# An antibody Fv against a Priestia koreensis N-acetyltransferase domain

The binder covers a surface of helices, strand edges and loops on an N-acetyltransferase domain-containing protein from Priestia koreensis. Exposed aromatic side chains sit there among charged residues and accessible backbone. Nothing here is measured: all structures and effects come from computational prediction.

Target: MKKDKSDEQWIEQVLEEYWGGTTMVTRGVSHHLLQYPAWIAKKGDQPSGVLIYRMEQNECEILLLQSFDKYKGVGTQLLSTFLQSVQHEAERIWLITSNDNLDALRFYQKRHFSLTHVNVGAITRARETKSSIPLTGYYGIPIKDELQLTYDKQ

Starting Fv: VH: QVQLQESGPGLVKPSQTLSLTCTVSGGYSFFSGLYWSWIRQPPGKGLEWIGVILNEDYTNYSPSLKSRVSISWDTSKNQFSLKLSSVTPADTAVYYCARANRHNYRNLFDYWGQGTMVTVSS VL: QSALTQPPSVSGTPGQSVTISCAGANNDVGGFNYVSWYQQLPGTAPKLMIYKVSTRPSGIPDRFSGSKSGNTASLTISGLQAEDEADYYCASYNIDGQWVFGTGTKLTVL

Predicted structure:
């Protein structure tokens, strides 16, 4: 379900705890995540997941997907519900992930997303001005590239 | 709310295998930007990183312990475990489990268990 | 790789500022750019105070600050309070995907 005012404190806590703050950069653009719409998954009255996205003209970007109950498919359910709600408004739905995030690559490609663009070396170049970006990422993979995954509409 | 809790025997004899389990509540994410770590602290001494597990396909261990250590994950129980073989009294320490968070390149330990004392003695 | 070097102890009086250093080798591009600091009160688990050299998690007082110069990171505690008496550890994340802790510093509030 879409977020309301009572959800915002929980979302802020998730962003601070898991994502290091309420700001995210994709493709060189800074996003203040609390200002964007979101879908909230709840188990009873307790939130269990969040999907944050932005809509601009006919373009939709998934900025963040976080869930806390892997065994119940909360992430899959959030994504499915979101796609059903926006697929007729957006001509293109995409997300950006890093080349080391193999779990995201597997998750989205199994759910009708395709790798459509690779910005080779984008993160290597970003590190030149943002030295806090580590050299080594998930699975010991060098963090180098931005990957675009785009939803395959039916 | 993330909580981690260590469990296992407090006394282990030399040459045996030390085996500890960490039970995790509230902290699981299917986009695992999260590593799960064991860290130890000998009495009166500093913290020593033992290793991390991301999932069944990736572990990384301290070079000084690599030959004796394994870390494993049981997704059905939200638990991860430490095995340290051929222990000596030098392995006496408080053992902590901790969550290592890599999201947004933070590479930090944000949640810790309360620690469990393991003594290696005859 | 050896532990990061910290002074064994520092002291200060309430209201003063104290600085704890954390020195490492100059052979890891990411070595000190990913420095984090942990407070350990007696008999308790460590608590994250600072990450990415200078970033403060939500809920940590702004009198705790971090910085880096060359291969040395620093934790500064301004407006020192009695409850700040604890052991403090730095940690870094190296090119091999491994964490290295500092030797630890005991802070005494006089």
């Amino acid at each position: 379900m879409k977020k309301d005012k009572s959800d915002e404190q929980w979302i802020e806590q998730v962003l601070e705890e898991y994502w290091g703050g309420t700001t995210m950069v994709t493709r060189g653009v800074s996003h203040h995540l609390l200002q964007y719409p979101a879908w909230i998954a709840k188990k009873g009255d307790q939130p269990s997941g969040v999907l944050i996205y932005r809509m601009e003209q006919n373009e939709c970007e998934i900025l963040l997907l976080q869930s806390f109950d892997k065994y119940k498919g909360v992430g899959t359910q959030l994504l499915s519900t979101f796609l059903q709600s926006v697929q007729h408004e957006a001509e293109r739905i995409w997300l950006i992930t890093s080349n080391d995030n193999l779990d995201a690559l597997r998750f989205y490609q199994k759910r009708h997303f395709s790798l459509t663009h690779v910005n080779v070396g984008a993160i290597t170049r970003a590190r030149e001005t943002k030295s806090s970006i580590p050299l080594t990422g998930y699975y010991g993979i060098p963090i180098k590239d931005e990957l675009q995954l785009t939803y395959d509409k039916q | 709310q993330v909580q981690l809790q260590e469990s296992g025997p407090g006394l282990v004899k030399p040459s045996q295998t030390l085996s500890l389990t960490c039970t995790v509540s509230g902290g699981y994410s299917f986009f695992s930007g999260l590593y799960w770590s064991w860290i130890r602290q000998p009495p009166g001494k500093g913290l020593e990183w033992i290793g991390v597990i991301l999932n069944e396909d990736y572990t990384n261990y301290s070079p000084s312990l690599k030959s004796r250590v394994s870390i494993s994950w049981d997704t059905s129980k939200n638990q991860f475990s430490l095995k340290l073989s051929s222990v000596t009294p030098a392995d006496t320490a408080v053992y902590y489990c901790a969550r290592a968070n890599r999201h947004n390149y933070r590479n930090l330990f944000d949640y810790w268990g309360q620690g469990t004392m393991v003594t290696v003695s005859s | 790789q050896s532990a990061l070097t910290q002074p064994p102890s520092v002291s200060g009086t309430p209201g003063q500022s104290v600085t704890i250093s954390c020195a490492g080798a100059n052979n890891d591009v990411g070595g000190f750019n990913y420095v984090s600091w942990y407070q350990q009160l007696p008999g308790t688990a460590p608590k994250l105070m600072i990450y990415k050299v200078s970033t403060r998690p939500s809920g940590i007082p702004d009198r705790f600050s971090g910085s880096k110069s060359g291969n040395t990171a620093s934790l500064t505690i301004s407006g020192l309070q009695a409850e700040d008496e604890a052991d403090y550890y730095c940690a870094s994340y190296n090119i091999d995907g491994q964490w290295v802790f500092g030797t630890g510093t005991k802070l005494t509030v006089l």

Numbering is sequential along each chain rather than by an antibody scheme. Binder residues carry VH or VL, and residues without a prefix belong to the target.

At the start, CDR-H1 lies against L65, F107 and Y108, and CDR-H2 against Y139. CDR-H3 reaches both the E17–W19 helix and I133, while VL meets the stretch from S131 to T136.

## CDR-H3 and the second CDR loops

Step 1 is VH H103->R + VL K52->E, and the modelled interaction gets much stronger. In CDR-H3, the histidine rested against Y18 and W19; the longer arginine keeps W19 and hydrogen-bonds to Q66, which VH S29 releases. In CDR-L2, the lysine had no stable partner, whereas glutamate sits at the edge of K130 and S132. Reversing the charge near a target lysine plausibly helps, though the two effects are not separated. Both substitutions enter the running best.

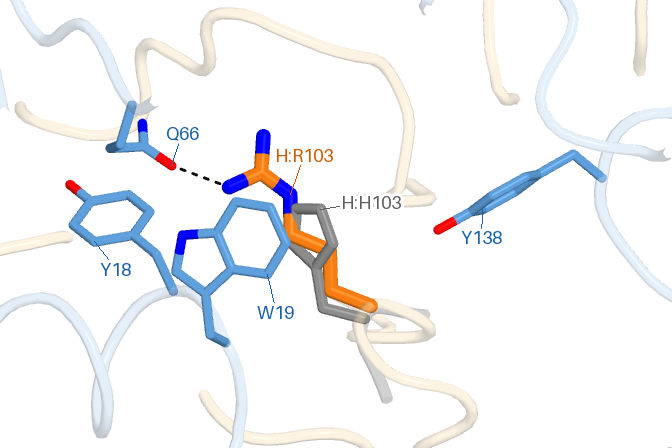
VH H103->R beside Y18, W19 and Q66, with the old side chain gray, the new one orange and target residues blue. In every panel, a dashed line is a polar contact in that particular model; the discussion ignores those that don't recur across predictions.

Step 2, VH L54->H in CDR-H2, is predicted to impair binding severely. Leucine lay against the Y139 ring, and with histidine the Fv cannot be placed reliably. A polar imidazole is probably a poor replacement for that aliphatic contact, so leucine stays.

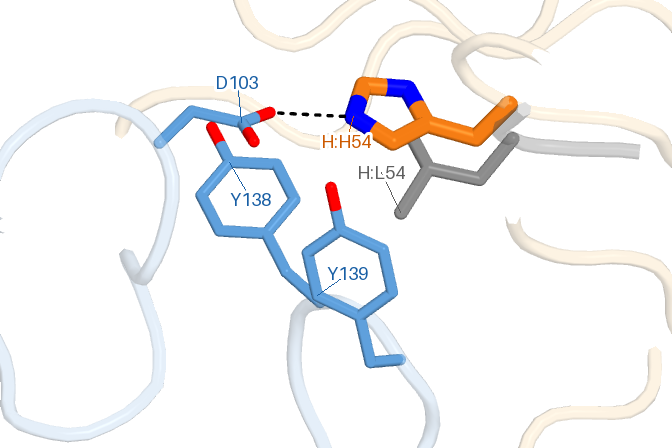
VH L54->H with D103, Y138 and Y139.

With VL E52->Q in step 3, predicted binding is much weaker. The light contact with K130 and S132 gives way to an uncertain binding mode. Glutamine has nearly the shape of glutamate but is neutral, which points to charge as the useful property. Glutamate is retained.

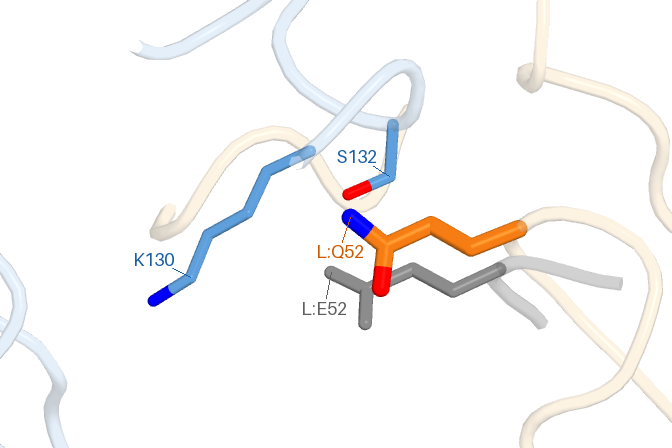
VL E52->Q with K130 and S132.

## Across the heavy-chain loops

Step 4 combines VH S32->R + VH D57->N + VH R99->H + VH R103->V, and the modelled interface deteriorates sharply. Before, VH S32 in CDR-H1 hydrogen-bonded to D103, VH R99 in CDR-H3 leaned on Y18, and VH D57 in CDR-H2 had no lasting contact. Valine cannot reproduce the bond from VH R103 to Q66, but no dependable complex emerges to show which change matters. The set is dropped.

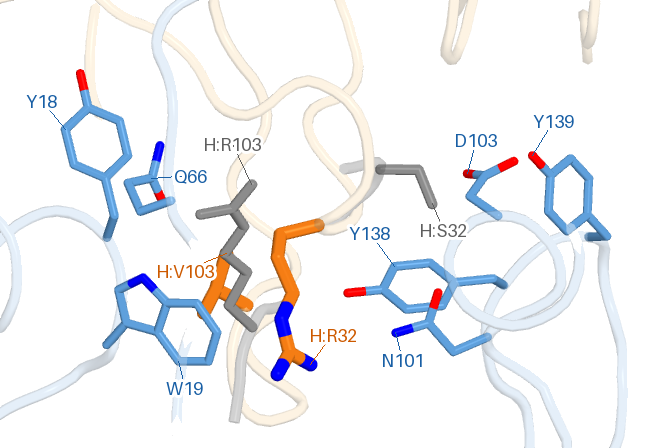
VH R103->V and VH S32->R with Y18, W19, Q66 and D103.

In step 5, VH L34->I + VH Y58->F + VH R103->H + VH Y111->F is expected to hurt badly. VH L34 in CDR-H1 had no regular partner, VH Y58 in CDR-H2 covered Y139 and G140, and VH Y111 in CDR-H3 touched E17. The set removes two hydroxyls and the arginine that reaches Q66. Its placement is too uncertain to assign blame, and it is not kept.

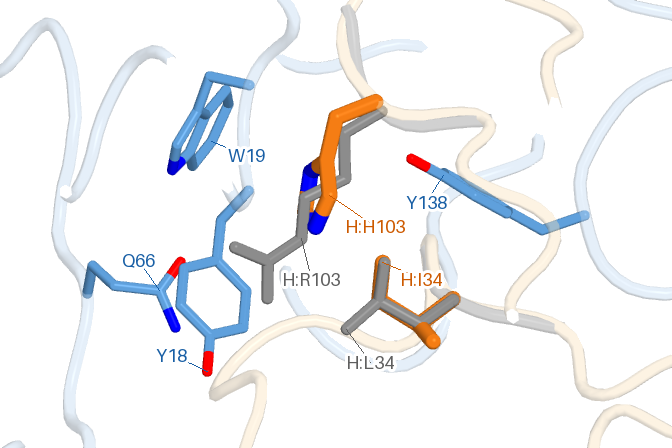
VH R103->H and VH L34->I with Y18, W19, Q66 and Y138.

Step 6 makes VH G26->Y + VH G33->Y in CDR-H1; the modelled interaction gets weaker. VH position 26 stays clear of the target. VH G33 only grazed Y138, whereas tyrosine contacts N101, D103, Y138 and Y139 and hydrogen-bonds to N101 and the backbone of L102 and D103. However, VH R103 loses Q66, and VH Y105 loses a contact with I123. The added bulk may shift the Fv at the expense of existing contacts. Both glycines stay.

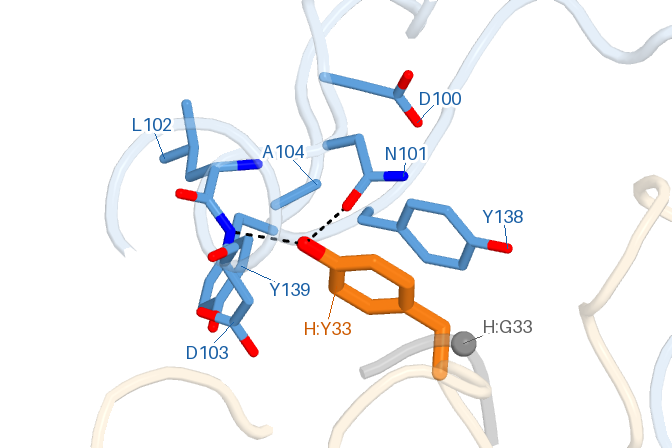
VH G33->Y with N101, L102, D103, Y138 and Y139.

## CDR-H1, CDR-H2 and the light-chain edge

For step 7, VH Y28->F + VH F30->Y + VH L54->F + VL E52->L, predicted binding is far weaker. In CDR-H1, VH Y28 met F68, and VH F30 nestled among L65, Q66, S67, G75 and F107. A hydroxyl may fit that site poorly, but the set also enlarges the Y139 contact residue and removes the charge near K130. With no trustworthy complex to distinguish these causes, all four are discarded.

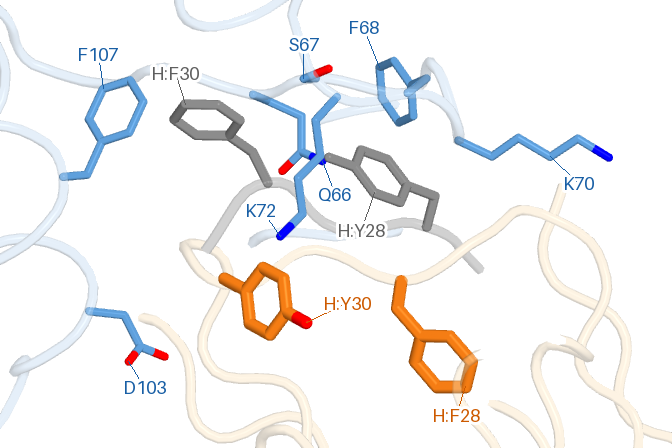
VH F30->Y and VH Y28->F, laid onto the earlier design's pose, with S67, F68 and F107.

Step 8 takes VL E52->L alone, and the modelled interface deteriorates greatly. Like glutamine, leucine offers K130 no negative charge, and the binding mode again becomes uncertain. This substitution could by itself account for step 7, so that step says little about its VH changes. Glutamate remains.

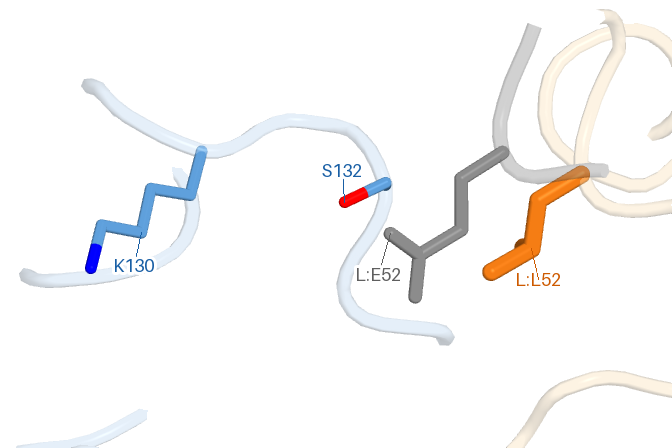
VL E52->L with K130 and S132.

Step 9, VL Y34->S in CDR-L1, is predicted to improve binding. Tyrosine pressed against S132, while serine only brushes S132 and P134. Neighbouring VL N33 now contacts S132 and hydrogen-bonds to the I133 backbone, and VH R103 gains a bond to the Y18 backbone, although VH S32 and VH Y58 lose some packing. The smaller side chain probably lets the loops settle closer. Serine joins the running best.

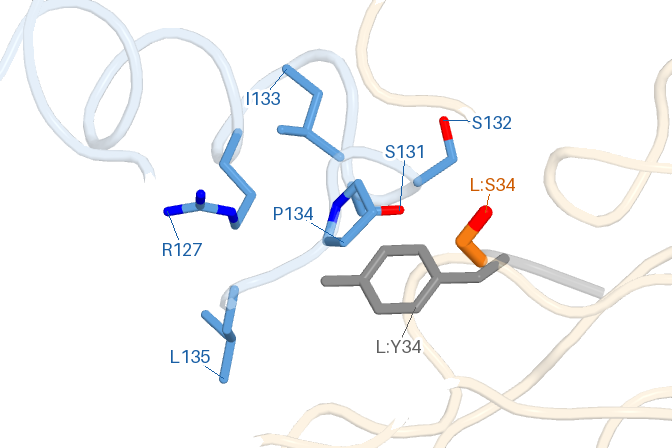
VL Y34->S with S131, S132, I133 and P134.

## The rim and the contacts near I133 and Y139

In step 10, VH S29->T + VL G97->Y makes the modelled interaction much weaker. The CDR-H1 residue trades a faint contact with S67 for one with F68. In CDR-L3, tyrosine lies against T136, which glycine scarcely reached. These contacts do not explain the loss, and neither change is kept.

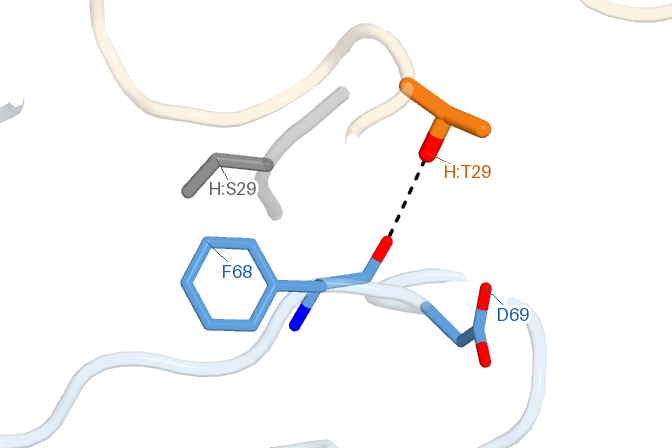
VH S29->T with F68 and D69, the old binder laid onto the new pose.

Step 11, VH S29->P + VH Y58->F, is expected to hurt. Proline loses the faint S67 contact, while phenylalanine still meets Y139. Elsewhere VH Y105 gains P134 and VH Y111 bonds to E17, but VH R103 loses its hydrogen bonds to Q66 and the Y18 backbone, and VL Y51 its bond to the G20 backbone. Those losses may outweigh the gains. The running best is unchanged.

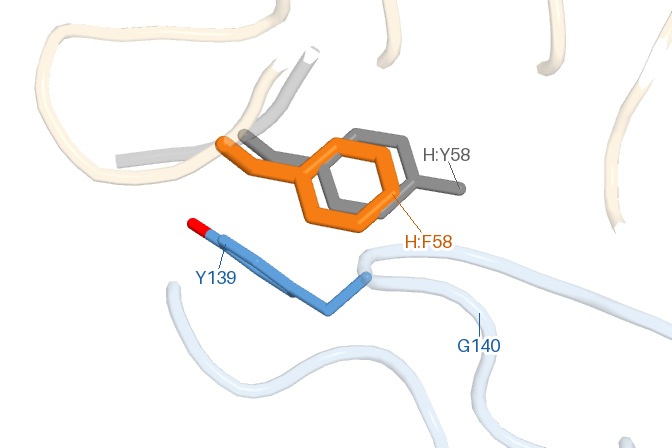
VH Y58->F with Y139 and G140.

Step 12 brings VH G26->T + VH Y35->F + VH Y105->L + VL Y93->E, and the modelled interface improves. In CDR-H1, threonine exchanges a backbone hydrogen bond to Y18 for a light touch, and phenylalanine keeps Y138. In CDR-H3, leucine holds I133 and I143 but gives up S98 and I123. In CDR-L3, glutamate only skims P134 and T136, where tyrosine rested against T136. VH N104 moves from the W19 backbone to the T23 backbone and M24, and VH Y58 regains G140. Trimming large side chains may allow better seating, but none can be credited alone. All four carry forward.

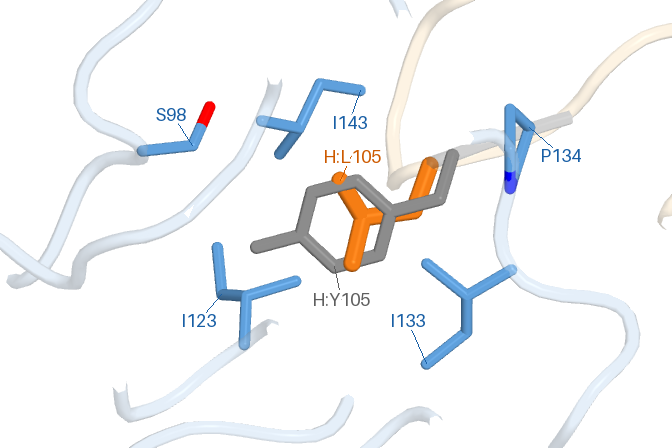
VH Y105->L with S98, I123, I133 and I143.

With VH Y58->W + VH L105->A in step 13, predicted binding is much weaker. Tryptophan keeps Y139 but loses G140. Alanine loses I143 and hardly reaches I133 and P134, while VH N104 leaves M24 and returns to the W19 backbone. A methyl group is probably too small for the isoleucine patch, though tryptophan may share the blame. The pair is set aside.

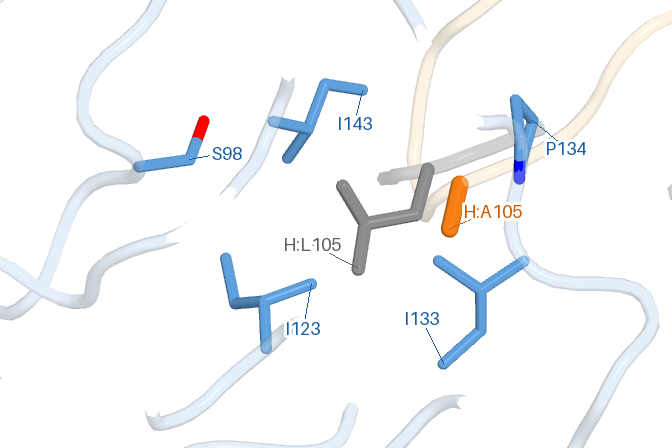
VH L105->A with I133, P134 and I143.

## The aromatic patches facing VH

Step 14, VH F31->L in CDR-H1, leaves predicted binding essentially unchanged. Phenylalanine contacted F107 and Y108, whereas leucine is modelled against Y18 and F68. One set of hydrophobic contacts seems to compensate for the other. The running best keeps phenylalanine.

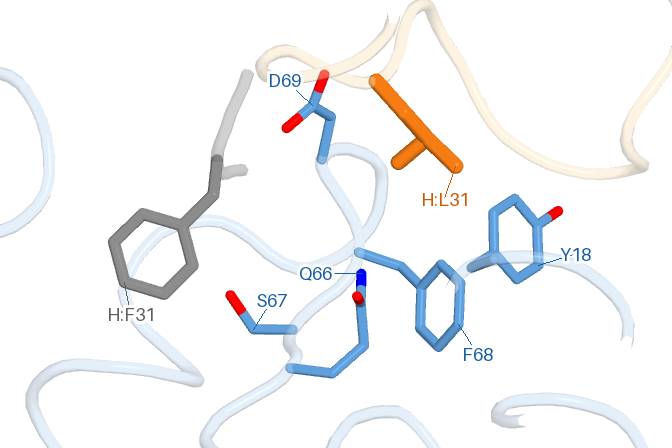
VH F31->L with Y18 and F68, the old binder laid onto the new pose.

Step 15 applies VH G27->L + VH Y58->R + VH D110->I + VL G97->T, and the modelled interaction gets far weaker. VH G27 in CDR-H1 lay near Y18 and F68, VH D110 in CDR-H3 near E17, and VL G97 near T136. Replacing glycines may strain the loops, and arginine removes the ring against Y139 and G140. No credible placement is available to test either idea, and the set is dropped.

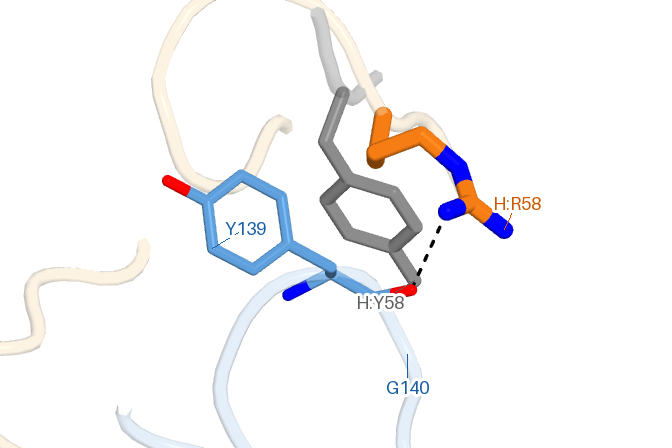
VH Y58->R with Y139 and G140.

In step 16, VH F31->R + VH L54->F + VH N101->S + VH Y111->F is predicted to impair binding heavily. The original residues met F107 and Y108, Y138 and Y139, the Y18 backbone, and E17, respectively. Arginine brings charge to an aromatic patch, and serine in CDR-H3 may be too short to keep the backbone hydrogen bond. The complex is again unresolved, so these remain guesses and nothing is carried forward.

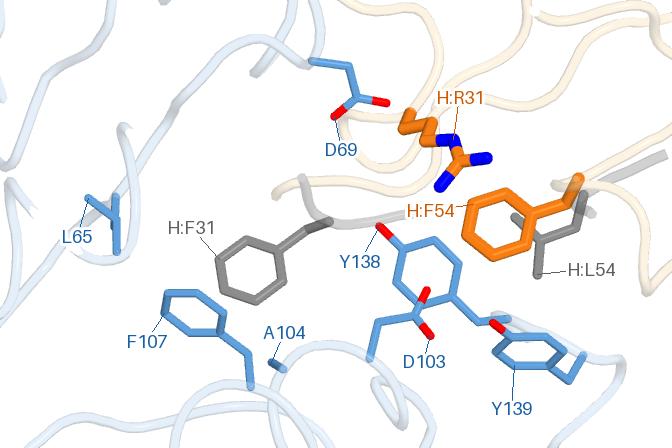
VH L54->F and VH F31->R with F107, Y138 and Y139.

## The interface as a whole

The best design overall is that of step 12, with a confidently modelled interface and much stronger predicted binding than the start. It carries VH G26->T + VH Y35->F + VH H103->R + VH Y105->L + VL Y34->S + VL K52->E + VL Y93->E.

Final Fv: VH: QVQLQESGPGLVKPSQTLSLTCTVSTGYSFFSGLFWSWIRQPPGKGLEWIGVILNEDYTNYSPSLKSRVSISWDTSKNQFSLKLSSVTPADTAVYYCARANRRNLRNLFDYWGQGTMVTVSS VL: QSALTQPPSVSGTPGQSVTISCAGANNDVGGFNSVSWYQQLPGTAPKLMIYEVSTRPSGIPDRFSGSKSGNTASLTISGLQAEDEADYYCASENIDGQWVFGTGTKLTVL

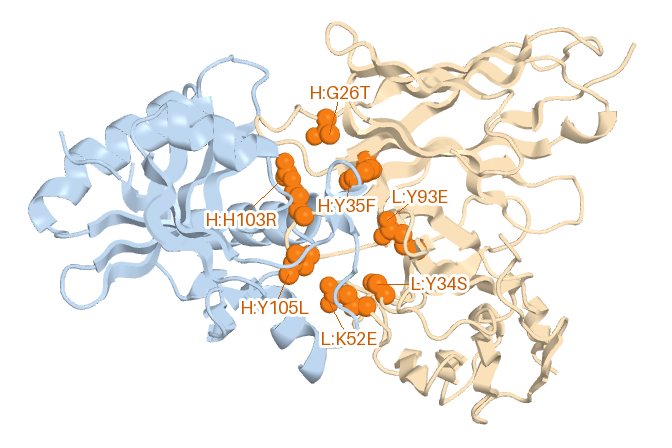
The final complex, target pale blue and binder pale orange, with side chains that differ from the start as orange spheres.

The predictions favor hydrophobic side chains on three patches. VH F30 and VH F31 cover F107 and its neighbours, with leucine tolerated at VH 31. VH F35, VH L54 and VH Y58 meet Y138 and Y139, and VH L105 meets I133 and I143.

Around these, they favor well-placed polar groups. VL E52 forms a salt bridge with K130, a lysine that also lies near the like charge of VH R106. VH R103 spans W19 and Q66, and other CDR-H3 residues bond to the target backbone from E17 to T23. A small VL S34 bonds to the S132 backbone and appears to leave room for VL N33.

The clearest things to avoid, in these predictions, are an uncharged residue at VL 52 and histidine at VH 54. Alanine at VH 105 and added bulk at VH 33 or VL 97 also look unfavorable, although each appears only alongside other substitutions.